# Mutating a nanobody against an antitoxin SocA-like Panacea domain

The nanobody covered a largely helical surface of its target, an antitoxin SocA-like Panacea domain-containing protein from Alphaproteobacteria. Leucine, methionine and tryptophan side chains formed a hydrophobic patch there, accompanied by polar and charged helix residues and a short loop. All structures and binding effects described here are computed estimates, and experiments would be needed to confirm them.

Target sequence: MYGYKERKAAQVAAFFAQKEQGSINVLKLAKLLYLTERESMMRFDEPMFFDRLVSMDHGPVTSIALNQVNGLSQSTYWDAYIVGRTGYDINSLEGLAAESLNELSKADLRILEDLWNLFGAMSQYQLRDWTHANCPEWENPHGSSEPIPHDRVFKFLGKEHADLLSEAVLAYRAKAQMLEASC

Starting nanobody: QWQLVESGGGLVQAGGSLRLSCTASGFTFSTYTLGWYRQTAGNEREWVAFINSRGTTLYADSVKGRFTISRDNAKNTVYLQMNSLKPEDTAVYYCAAIPVPPGDRPRGSSIYWGQGTPVTVSS

Predicted starting complex, target first:
């Protein structure tokens, strides 16, 4: 997906894994990654790492990061922070210092700390149930997956100009596509 | 400018009941998901219950069947009815307002927390 900030997404995943001693359940991480995008859209009118948002049976996800978490697509950026999956657990790189998460601004870190304060004590199943009940942009895909358009998220977040905010996401992706084509 | 104020805490014997209240001023609860948390000294806050704007509820396993969360949007108030209290329920209880739809939320603003109300359950 054009405009996906892969290194930033990996650092977000590492942040949450480190809150759980370097190893976090994959379903819980998937929900926290989605809620990170959603909270950034709520506070700052744009997603944090510009992933693709998707409805799945177990709630909304950021699908590119989820594929990387599951080992279906990996890169040098992702491998700098996440060493892979062991069963249902996602492991951050050992010895990773907090200052090495340099793609995360102070505003980004405030979002991540707030989300951990709200949800860190929930089980993966409690957090899944929370997203089903509190993310009305999620639609049950009945065993498949369905895109969640950014304008639908912005509308449910109560944004007066959800169309314009969604167009800004598309414009960002179009700019990223042009820069890649000029290589 | 805006605040959350908890009340209704106190000392109660095991098996007893308490009703906690949390009232908002300076913003409307009606569009928020509301939660109760609790904390003992030296520990992270523990989630207790949530209620969303449509009335859907979720509970921590440790309180399910004993605690009931409810809301009165006309009074800008969320309640936690705590029945069959146990000594392990002893904590400072906090309410939170979580801006799932932002409503009147200023840009960049954080989740809203109350000051806390202590609950002590004696054996």
């Amino acid at each position: 997906m054009y405009g996906y900030k892969e290194r930033k997404a990996a650092q977000v995943a590492a942040f949450f894994a480190q809150k759980e001693q370097g190893s976090i359940n994959v379903l819980k991480l998937a929900k926290l990654l989605y809620l990170t995008e959603r909270e950034s859209m709520m506070r700052f009118d744009e997603p944090m790492f510009f992933d693709r948002l998707v409805s799945m049976d177990h709630g909304p996800v950021t699908s590119i990061a989820l594929n990387q978490v599951n080992g279906l697509s990996q890169s040098t950026y992702w491998d700098a922070y996440i060493v892979g999956r062991t069963g249902y657990d996602i492991n951050s790189l050992e010895g990773l210092a907090a200052e090495s998460l340099n793609e995360l601004s102070k505003a980004d870190l405030r979002i991540l700390e707030d989300l951990w304060n709200l949800f860190g004590a929930m089980s993966q199943y409690q957090l899944r149930d929370w997203t089903h009940a509190n993310c009305p942009e999620w639609e049950n895909p009945h065993g498949s997956s369905e895109p969640i358009p950014h304008d639908r998220v912005f509308k449910f977040l109560g944004k007066e100009h959800a169309d314009l905010l969604s167009e800004a996401v598309l414009a960002y992706r179009a700019k990223a596509q042009m820069l890649e084509a000029s290589c | 400018q805006w605040q959350l104020v908890e009340s209704g805490g106190g000392l109660v014997q095991a098996g007893g009941s308490l009703r906690l209240s949390c009232t908002a001023s300076g913003f409307t609860f009606s569009t928020y998901t509301l939660g109760w948390y609790r904390q003992t000294a030296g520990n992270e806050r523990e989630w207790v219950a949530f209620i969303n704007s449509r009335g859907t509820t979720l509970y921590a396993d440790s309180v399910k069947g004993r605690f009931t969360i409810s809301r009165d949007n006309a009074k800008n108030t969320v309640y936690l009815q705590m029945n069959s209290l146990k000594p392990e329920d002893t904590a400072v209880y906090y309410c939170a307002a979580i801006p799932v739809p932002p409503g009147d939320r200023p840009r960049g603003s954080s989740i809203y927390w109350g000051q806390g109300t202590p609950v002590t359950v004696s054996s």

Residues are numbered sequentially along each chain, not by an antibody scheme. In the starting model, nanobody framework residues Tyr37 and Trp113 lay against target Leu118, while CDR2 residues Phe50 and Leu58 covered target Trp130. CDR3 reached toward target Glu39, Met42 and Leu157. This design served as the first lead.

## 1. T33S, I98L, V100A and I111L

Combining T33S in CDR1 with I98L, V100A and I111L in CDR3 lowered predicted affinity. In the current lead, Thr33 hydrogen-bonded to target Asn134, and both isoleucines rested on target Leu118. Nanobody Val100 touched target Trp130 and Asn134, and its backbone bonded to target Arg38.

The variant could not be placed reliably on the target. These conservative changes may have loosened the hydrophobic fit, but their effects could not be separated.

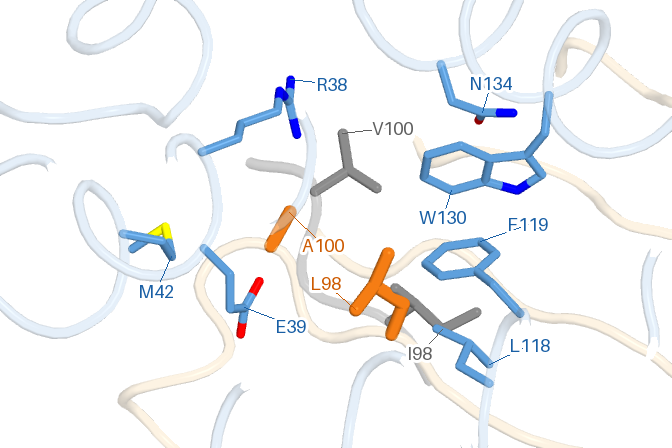
V100A and I98L near target Leu118, Trp130 and Asn134, with old side chains in gray, new ones in orange and target residues in blue. These views use one predicted model apiece and draw its polar contacts as dashes; only those that persist from model to model count as bonds in the text.

## 2. P102M and S110Q

The CDR3 pair P102M and S110Q was predicted to bind more weakly than the current lead. Nanobody Pro102 had sat against target Leu157 and Gly158, whereas Ser110 only grazed target Arg43, Arg110 and Asp114. Two longer, flexible side chains may have unsettled the loop, although the new binding arrangement was too uncertain to show this.

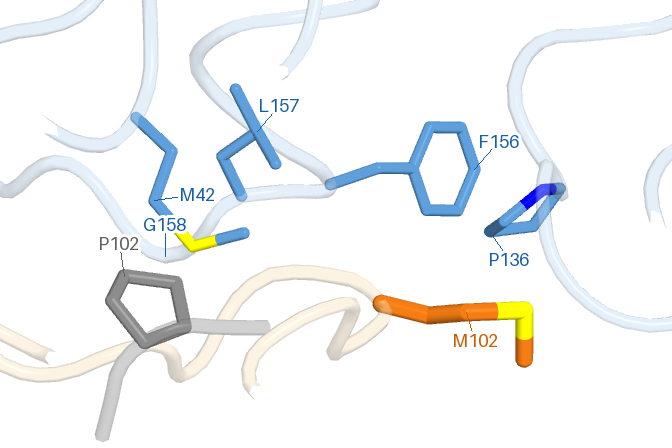
P102M overlaid on the earlier design's pose, near target Met42, Leu157 and Gly158.

## 3. I98G, V100L, S109R and I111V

With I98G, V100L, S109R and I111V, computed binding went down sharply. Two of these CDR3 mutations removed or shortened side chains that had covered target Leu118. V100L added bulk beside target Trp130, and S109R introduced a positive charge near target Arg43. No dependable pose emerged, so lost packing, crowding and repulsion all remained possible causes.

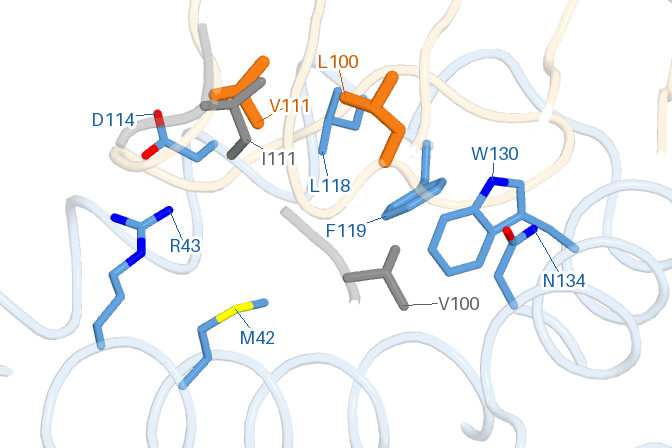
V100L and I111V overlaid on the earlier design's pose, with target Asp114, Leu118 and Trp130.

## 4. P102A

P102A alone underperformed the current lead in silico by a wide margin. It removed the ring that had met target Leu157 and Gly158, and the resulting complex was poorly defined. Because proline also restricts the backbone, alanine may have cost this design both packing and CDR3 rigidity.

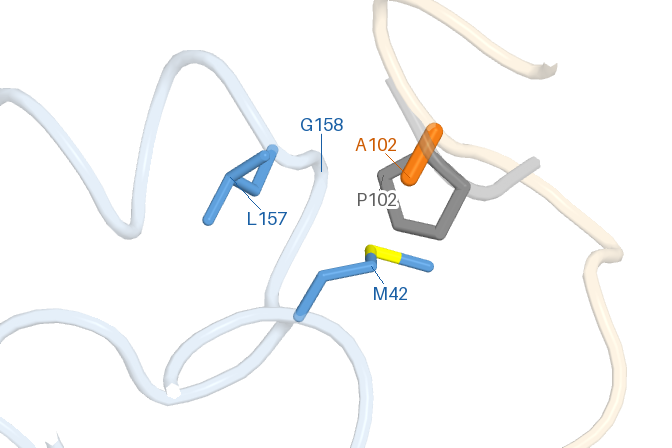
P102A beside target Met42, Leu157 and Gly158.

## 5. F29I, T33I, T56V and P102A

A variant carrying F29I, T33I, T56V and P102A was predicted to bind more tightly and became the current lead. At CDR1 position 33, a hydrogen bond to target Asn134 gave way to packing against target Trp130 and Asn134. Nanobody Asn52 gained a hydrogen bond to that asparagine, so it kept a polar partner.

Nanobody position 29 made no lasting contact before or after, and position 56 stayed at the fringe of target Ala133. In CDR3, Ala102 lacked the proline's contacts, and Val100 lost its own. Since P102A alone had been unfavorable, the accompanying mutations apparently offset or changed its effect.

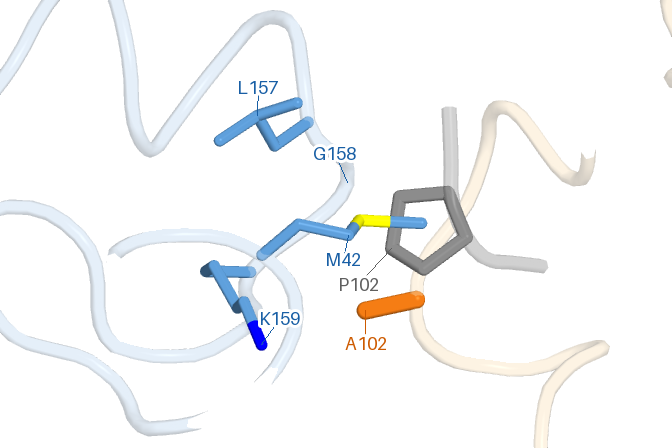
P102A with target Met42, Leu157, Gly158 and Lys159.

## 6. I33T

The reversion I33T gave a far lower predicted affinity than the current lead. With threonine replacing the isoleucine that lay on target Trp130 and Asn134, the nanobody had no well-defined placement. This single change showed that Ile33 mattered in this background, probably because a larger, fully nonpolar side chain suits the tryptophan ring better than one bearing a hydroxyl. Ile33 was retained.

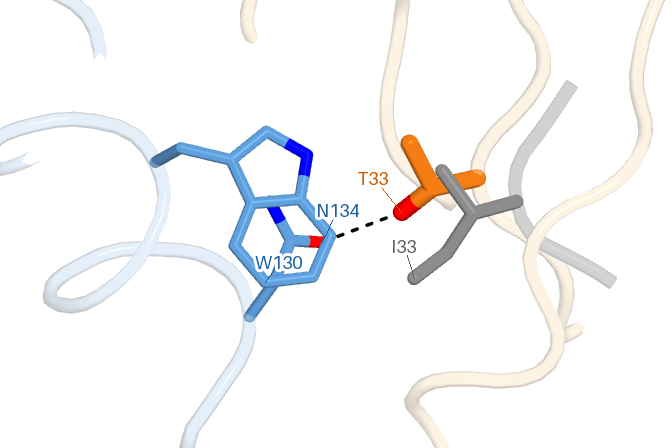
I33T next to target Trp130 and Asn134.

## 7. F50Y and P99I

Computed binding fell steeply after F50Y in CDR2 and P99I in CDR3. Nanobody Phe50 had nestled against target Met122 and Trp130, while Pro99 only brushed target Met42. The added hydroxyl may have fitted poorly in the hydrophobic patch, or losing proline may have reshaped CDR3. The variant gave no trustworthy pose to help distinguish these explanations.

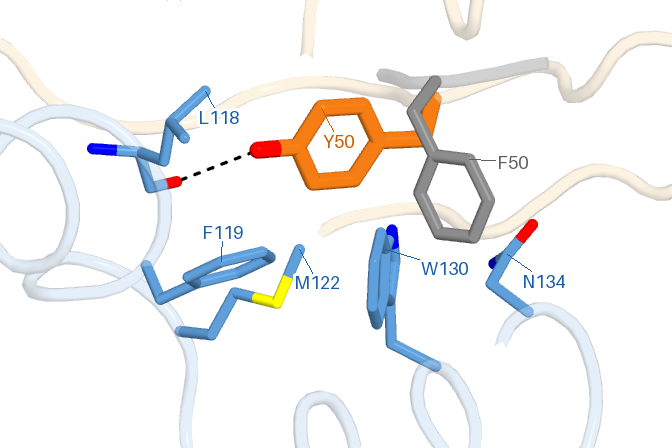
F50Y among target Leu118, Phe119, Met122 and Trp130.

## 8. Y59H and A102S

Y59H together with A102S underperformed in silico. Nanobody Tyr59, in CDR2, had made only glancing contact with target Gln126, and histidine made no consistent contact. Neither alanine nor serine at CDR3 position 102 engaged the target steadily, so the contacts did not explain the decline.

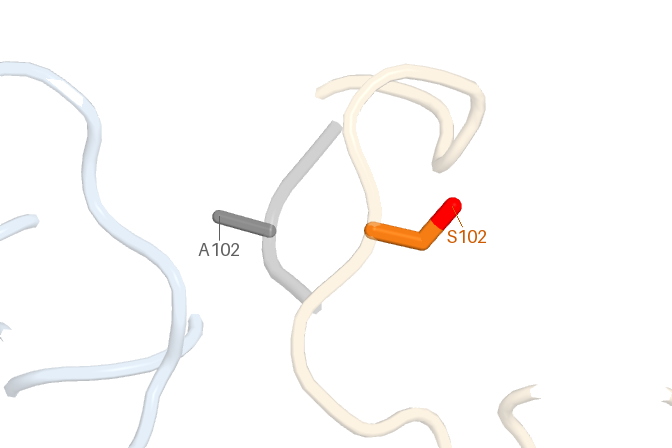
A102S with the old nanobody overlaid on the new pose and no target residue near enough to draw.

## 9. P101S

P101S raised predicted affinity, and this variant became the current lead. Nanobody Pro101 had skimmed target Met42 and Leu157, and serine did likewise while also approaching target Gly158. Such light contacts offered little explanation. Releasing the proline's backbone constraint may have let CDR3 settle more comfortably against this part of the target.

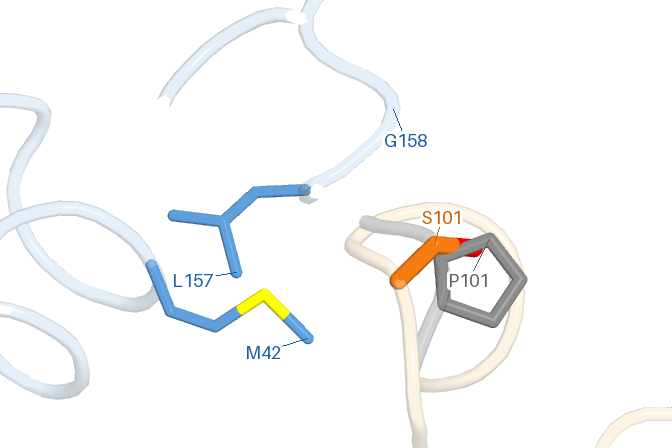
P101S near target Met42, Leu157 and Gly158.

## 10. R107T

R107T left computed binding essentially unchanged and was not carried forward. Nanobody Arg107 had bonded to the backbone of target Phe44 in the starting design, but it had no persistent partner in the current lead. Threonine found none either, consistent with a side chain that contributed little at this stage.

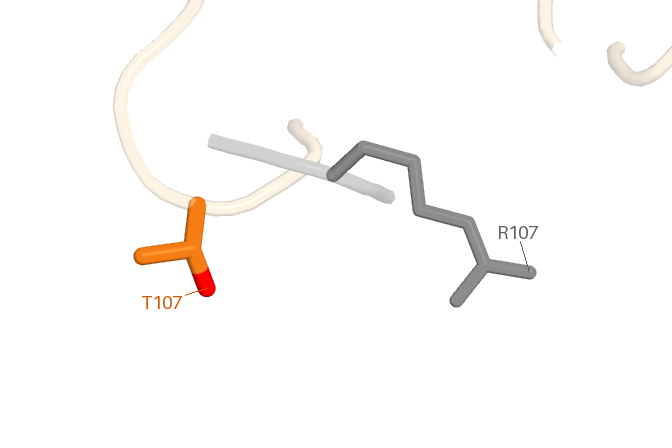
R107T with the old nanobody overlaid on the new pose and no target residue within drawing range.

## 11. I98R

The I98R variant performed on a par with the current lead in silico. Arginine preserved the isoleucine's packing on target Leu118, reached target Trp130 and formed a salt bridge with target Glu39, but it also came close to the positive charge of target Arg38.

Nanobody Arg105 lost its own salt bridge to target Glu39 and leaned on target Arg43, while nanobody Ser110 gained a hydrogen bond to that glutamate. One salt bridge thus replaced another, and the gains and costs plausibly cancelled. Ile98 was kept.

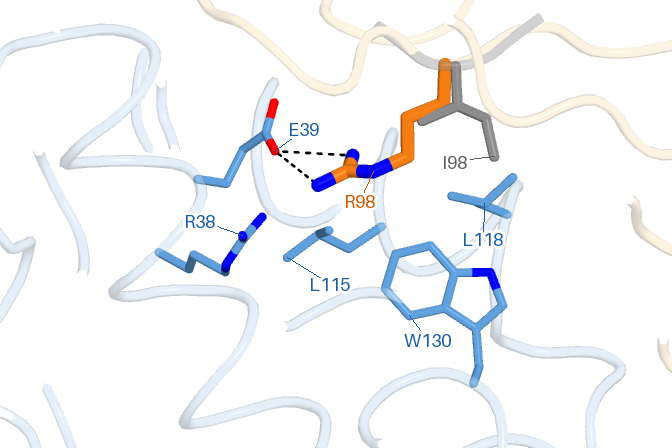
I98R with target Arg38, Glu39, Leu118 and Trp130.

## 12. P99G and A102I

Predicted affinity was lower with P99G and A102I. In the current lead, Ala102 formed a backbone-to-backbone hydrogen bond with target Leu157 and touched target Lys159. Isoleucine kept the bond but lay against target Met42 instead, and Gly99 lost the proline's faint contact with that methionine.

Further along the nanobody, Ile111 parted from target Asp114 and Trp113 from target Leu118. These losses suggested that added flexibility or bulk had shifted the base of CDR3.

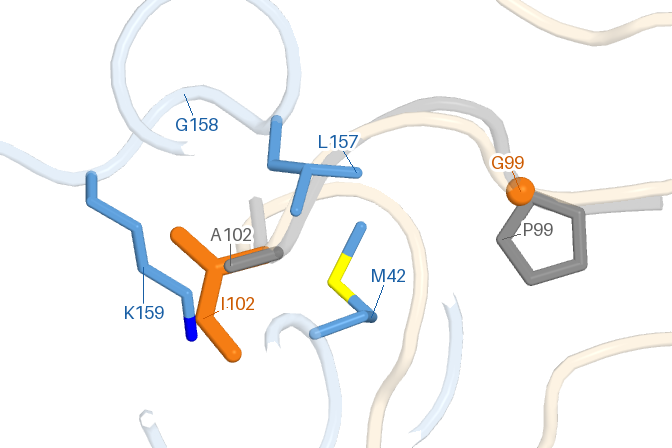
A102I and P99G near target Met42, Leu157 and Lys159.

## 13. N52L, S101E, S110R and I111M

The combination of N52L, S101E, S110R and I111M was predicted to bind much more weakly. Nanobody Asn52 had hydrogen-bonded to target Asn134 and the backbone of target Ala133, which a leucine side chain cannot do. Nanobody Ser110 had bonded to target Arg43 and Asp114, Ile111 had covered target Asp114 and Leu118, and Ser101 had lightly touched the region around target Leu157.

No reliable complex was obtained. Lost hydrogen bonds, new charges and altered packing could each have contributed.

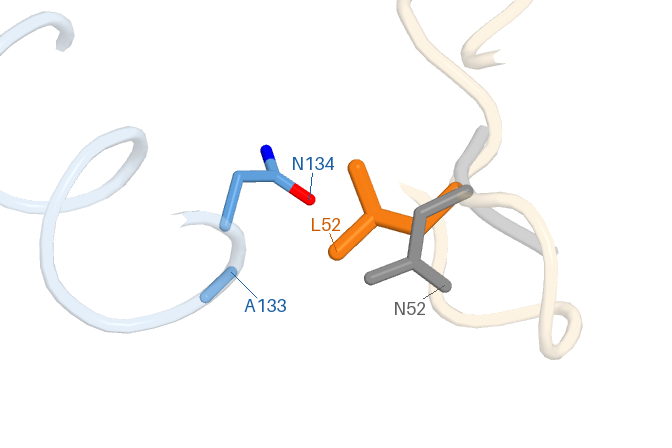
N52L overlaid on the earlier design's pose, beside target Ala133 and Asn134.

## 14. A102V and R105W

Introducing A102V and R105W drove computed binding far down. Nanobody Val102 retained the alanine's contacts with target Leu157 and Lys159 and added target Met42. Nanobody Arg105 had paired with target Glu39 and rested on Met42, close to the like charge of Arg43, whereas tryptophan made no stable contact. The bulky, neutral ring may have suited this charged edge poorly, although valine could have shared responsibility.

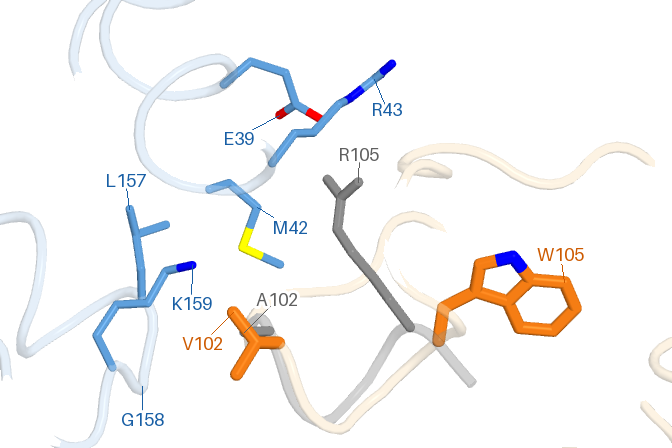
A102V and R105W with target Glu39, Met42, Arg43 and Leu157.

## 15. P99K and A102V

Paired with P99K, A102V underperformed the current lead in silico. Both new side chains pressed against target Met42, and the backbone bond to target Leu157 survived. Nanobody Arg105 lost its contacts with target Glu39, Met42 and Arg43, while nanobody Ser110 gained a hydrogen bond to the glutamate. The larger residues may have displaced the arginine from the methionine without compensating for it.

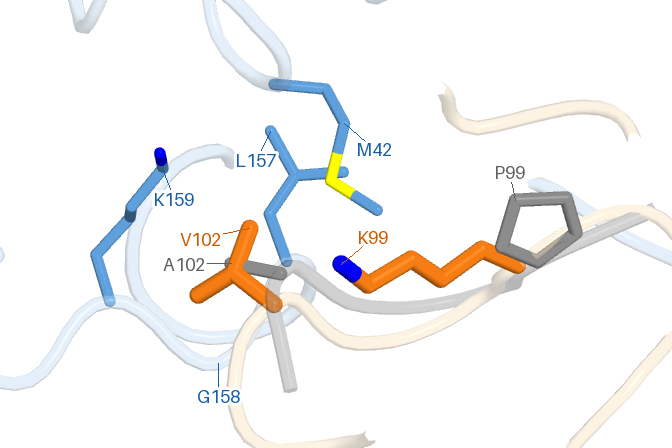
A102V and P99K around target Met42, Leu157 and Lys159.

## 16. D104Y and S110N

The variant with D104Y and S110N outperformed the current lead in silico and replaced it. Neither aspartate nor tyrosine at nanobody position 104 held a target contact. Nanobody Asn110 gave up the serine's hydrogen bonds to target Arg43 and Asp114, remaining only marginally in touch with the arginine.

Nanobody Ser101 now packed against target Leu157, and Arg105 lost both its salt bridge to target Glu39 and its proximity to target Arg43. Closer loop packing or reduced repulsion may have helped, but the contacts did not clearly account for the gain.

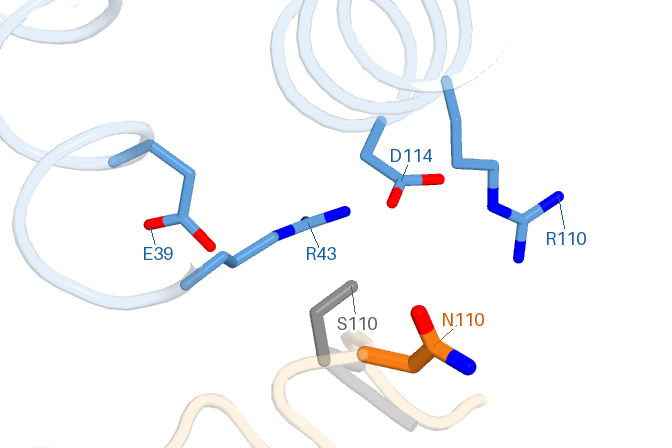
S110N near target Glu39, Arg43, Arg110 and Asp114.

## 17. S101A, A102P, N110S and I111V

Predicted affinity was much lower with S101A, A102P, N110S and I111V. Nanobody Pro102 touched target Met42 and Leu157 through Lys159, but the backbone bond to Leu157 disappeared, possibly because proline has no amide hydrogen to donate. Nanobody Ala101 only grazed that leucine, Val111 kept target Leu118 but lost Asp114, and nanobody Trp113 lost target Asn117.

The restored Ser110 contacted target Glu39 and bonded to target Arg43. Nanobody Arg105 regained its salt bridge along with its like-charged neighbor. These recovered interactions apparently did not offset the losses.

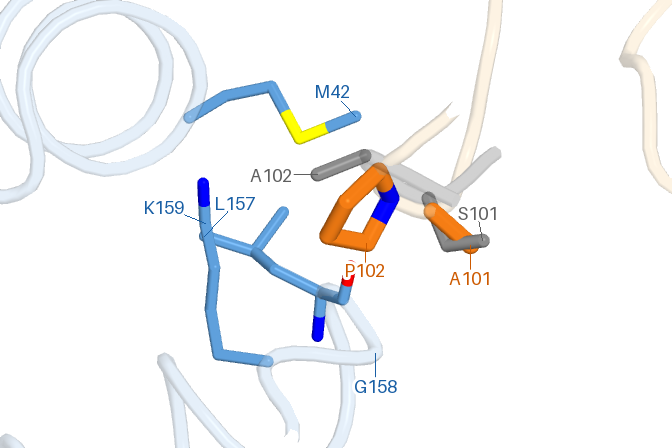
A102P and S101A beside target Met42, Leu157, Gly158 and Lys159.

## The final design and what the predictions favor

The best design was variant 16, which carried F29I, T33I, T56V, P101S, P102A, D104Y and S110N. It was predicted to bind far more tightly than the starting nanobody, and its interface was modelled with confidence.

Final nanobody: QWQLVESGGGLVQAGGSLRLSCTASGFTISTYILGWYRQTAGNEREWVAFINSRGVTLYADSVKGRFTISRDNAKNTVYLQMNSLKPEDTAVYYCAAIPVSAGYRPRGSNIYWGQGTPVTVSS

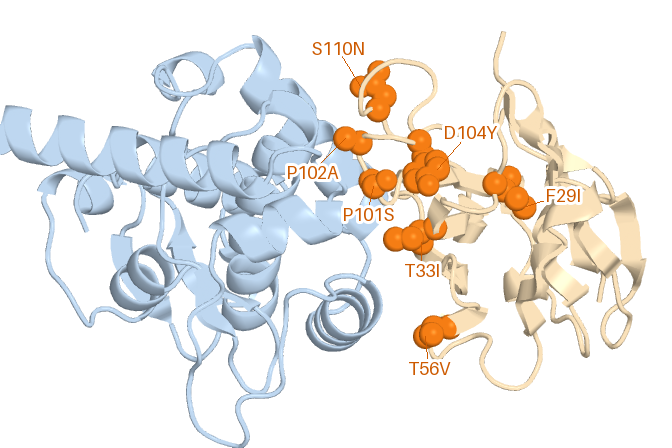
The final complex, with the target in pale blue, the nanobody in pale orange and side chains that differ from the start as orange spheres.

The predictions favored hydrophobic coverage of two target residues. Trp130 was covered by nanobody Ile33, Phe50 and Leu58, and the preference for isoleucine over threonine at position 33 had the most direct support. Target Leu118 was surrounded by nanobody Tyr37, Ile98, Ile111 and Trp113, although the long side chain of arginine was tolerated at position 98. Nanobody Trp47 extended the aromatic packing to target Met122 and Gln126.

Hydrogen bonds complemented this packing. Nanobody Asn52 bonded to target Asn134 and, along with nanobody Arg54, to the backbone of target Ala133. Nanobody Tyr37 bonded to the backbone of target Leu118. In the later leads, CDR3 did best with small residues, Ser101 and Ala102, lying against target Leu157 and making a backbone bond to it. That preference depended on context, since P102A alone was strongly unfavorable in the starting design. A salt bridge to target Glu39 was not required.

The predictions argued against shrinking the side chains over target Leu118, adding a hydroxyl at nanobody position 50, removing the polar group at 52, replacing Pro99, or placing bulky residues at 102 or 105. These cautions came from variants with several mutations, so each remained tentative on its own.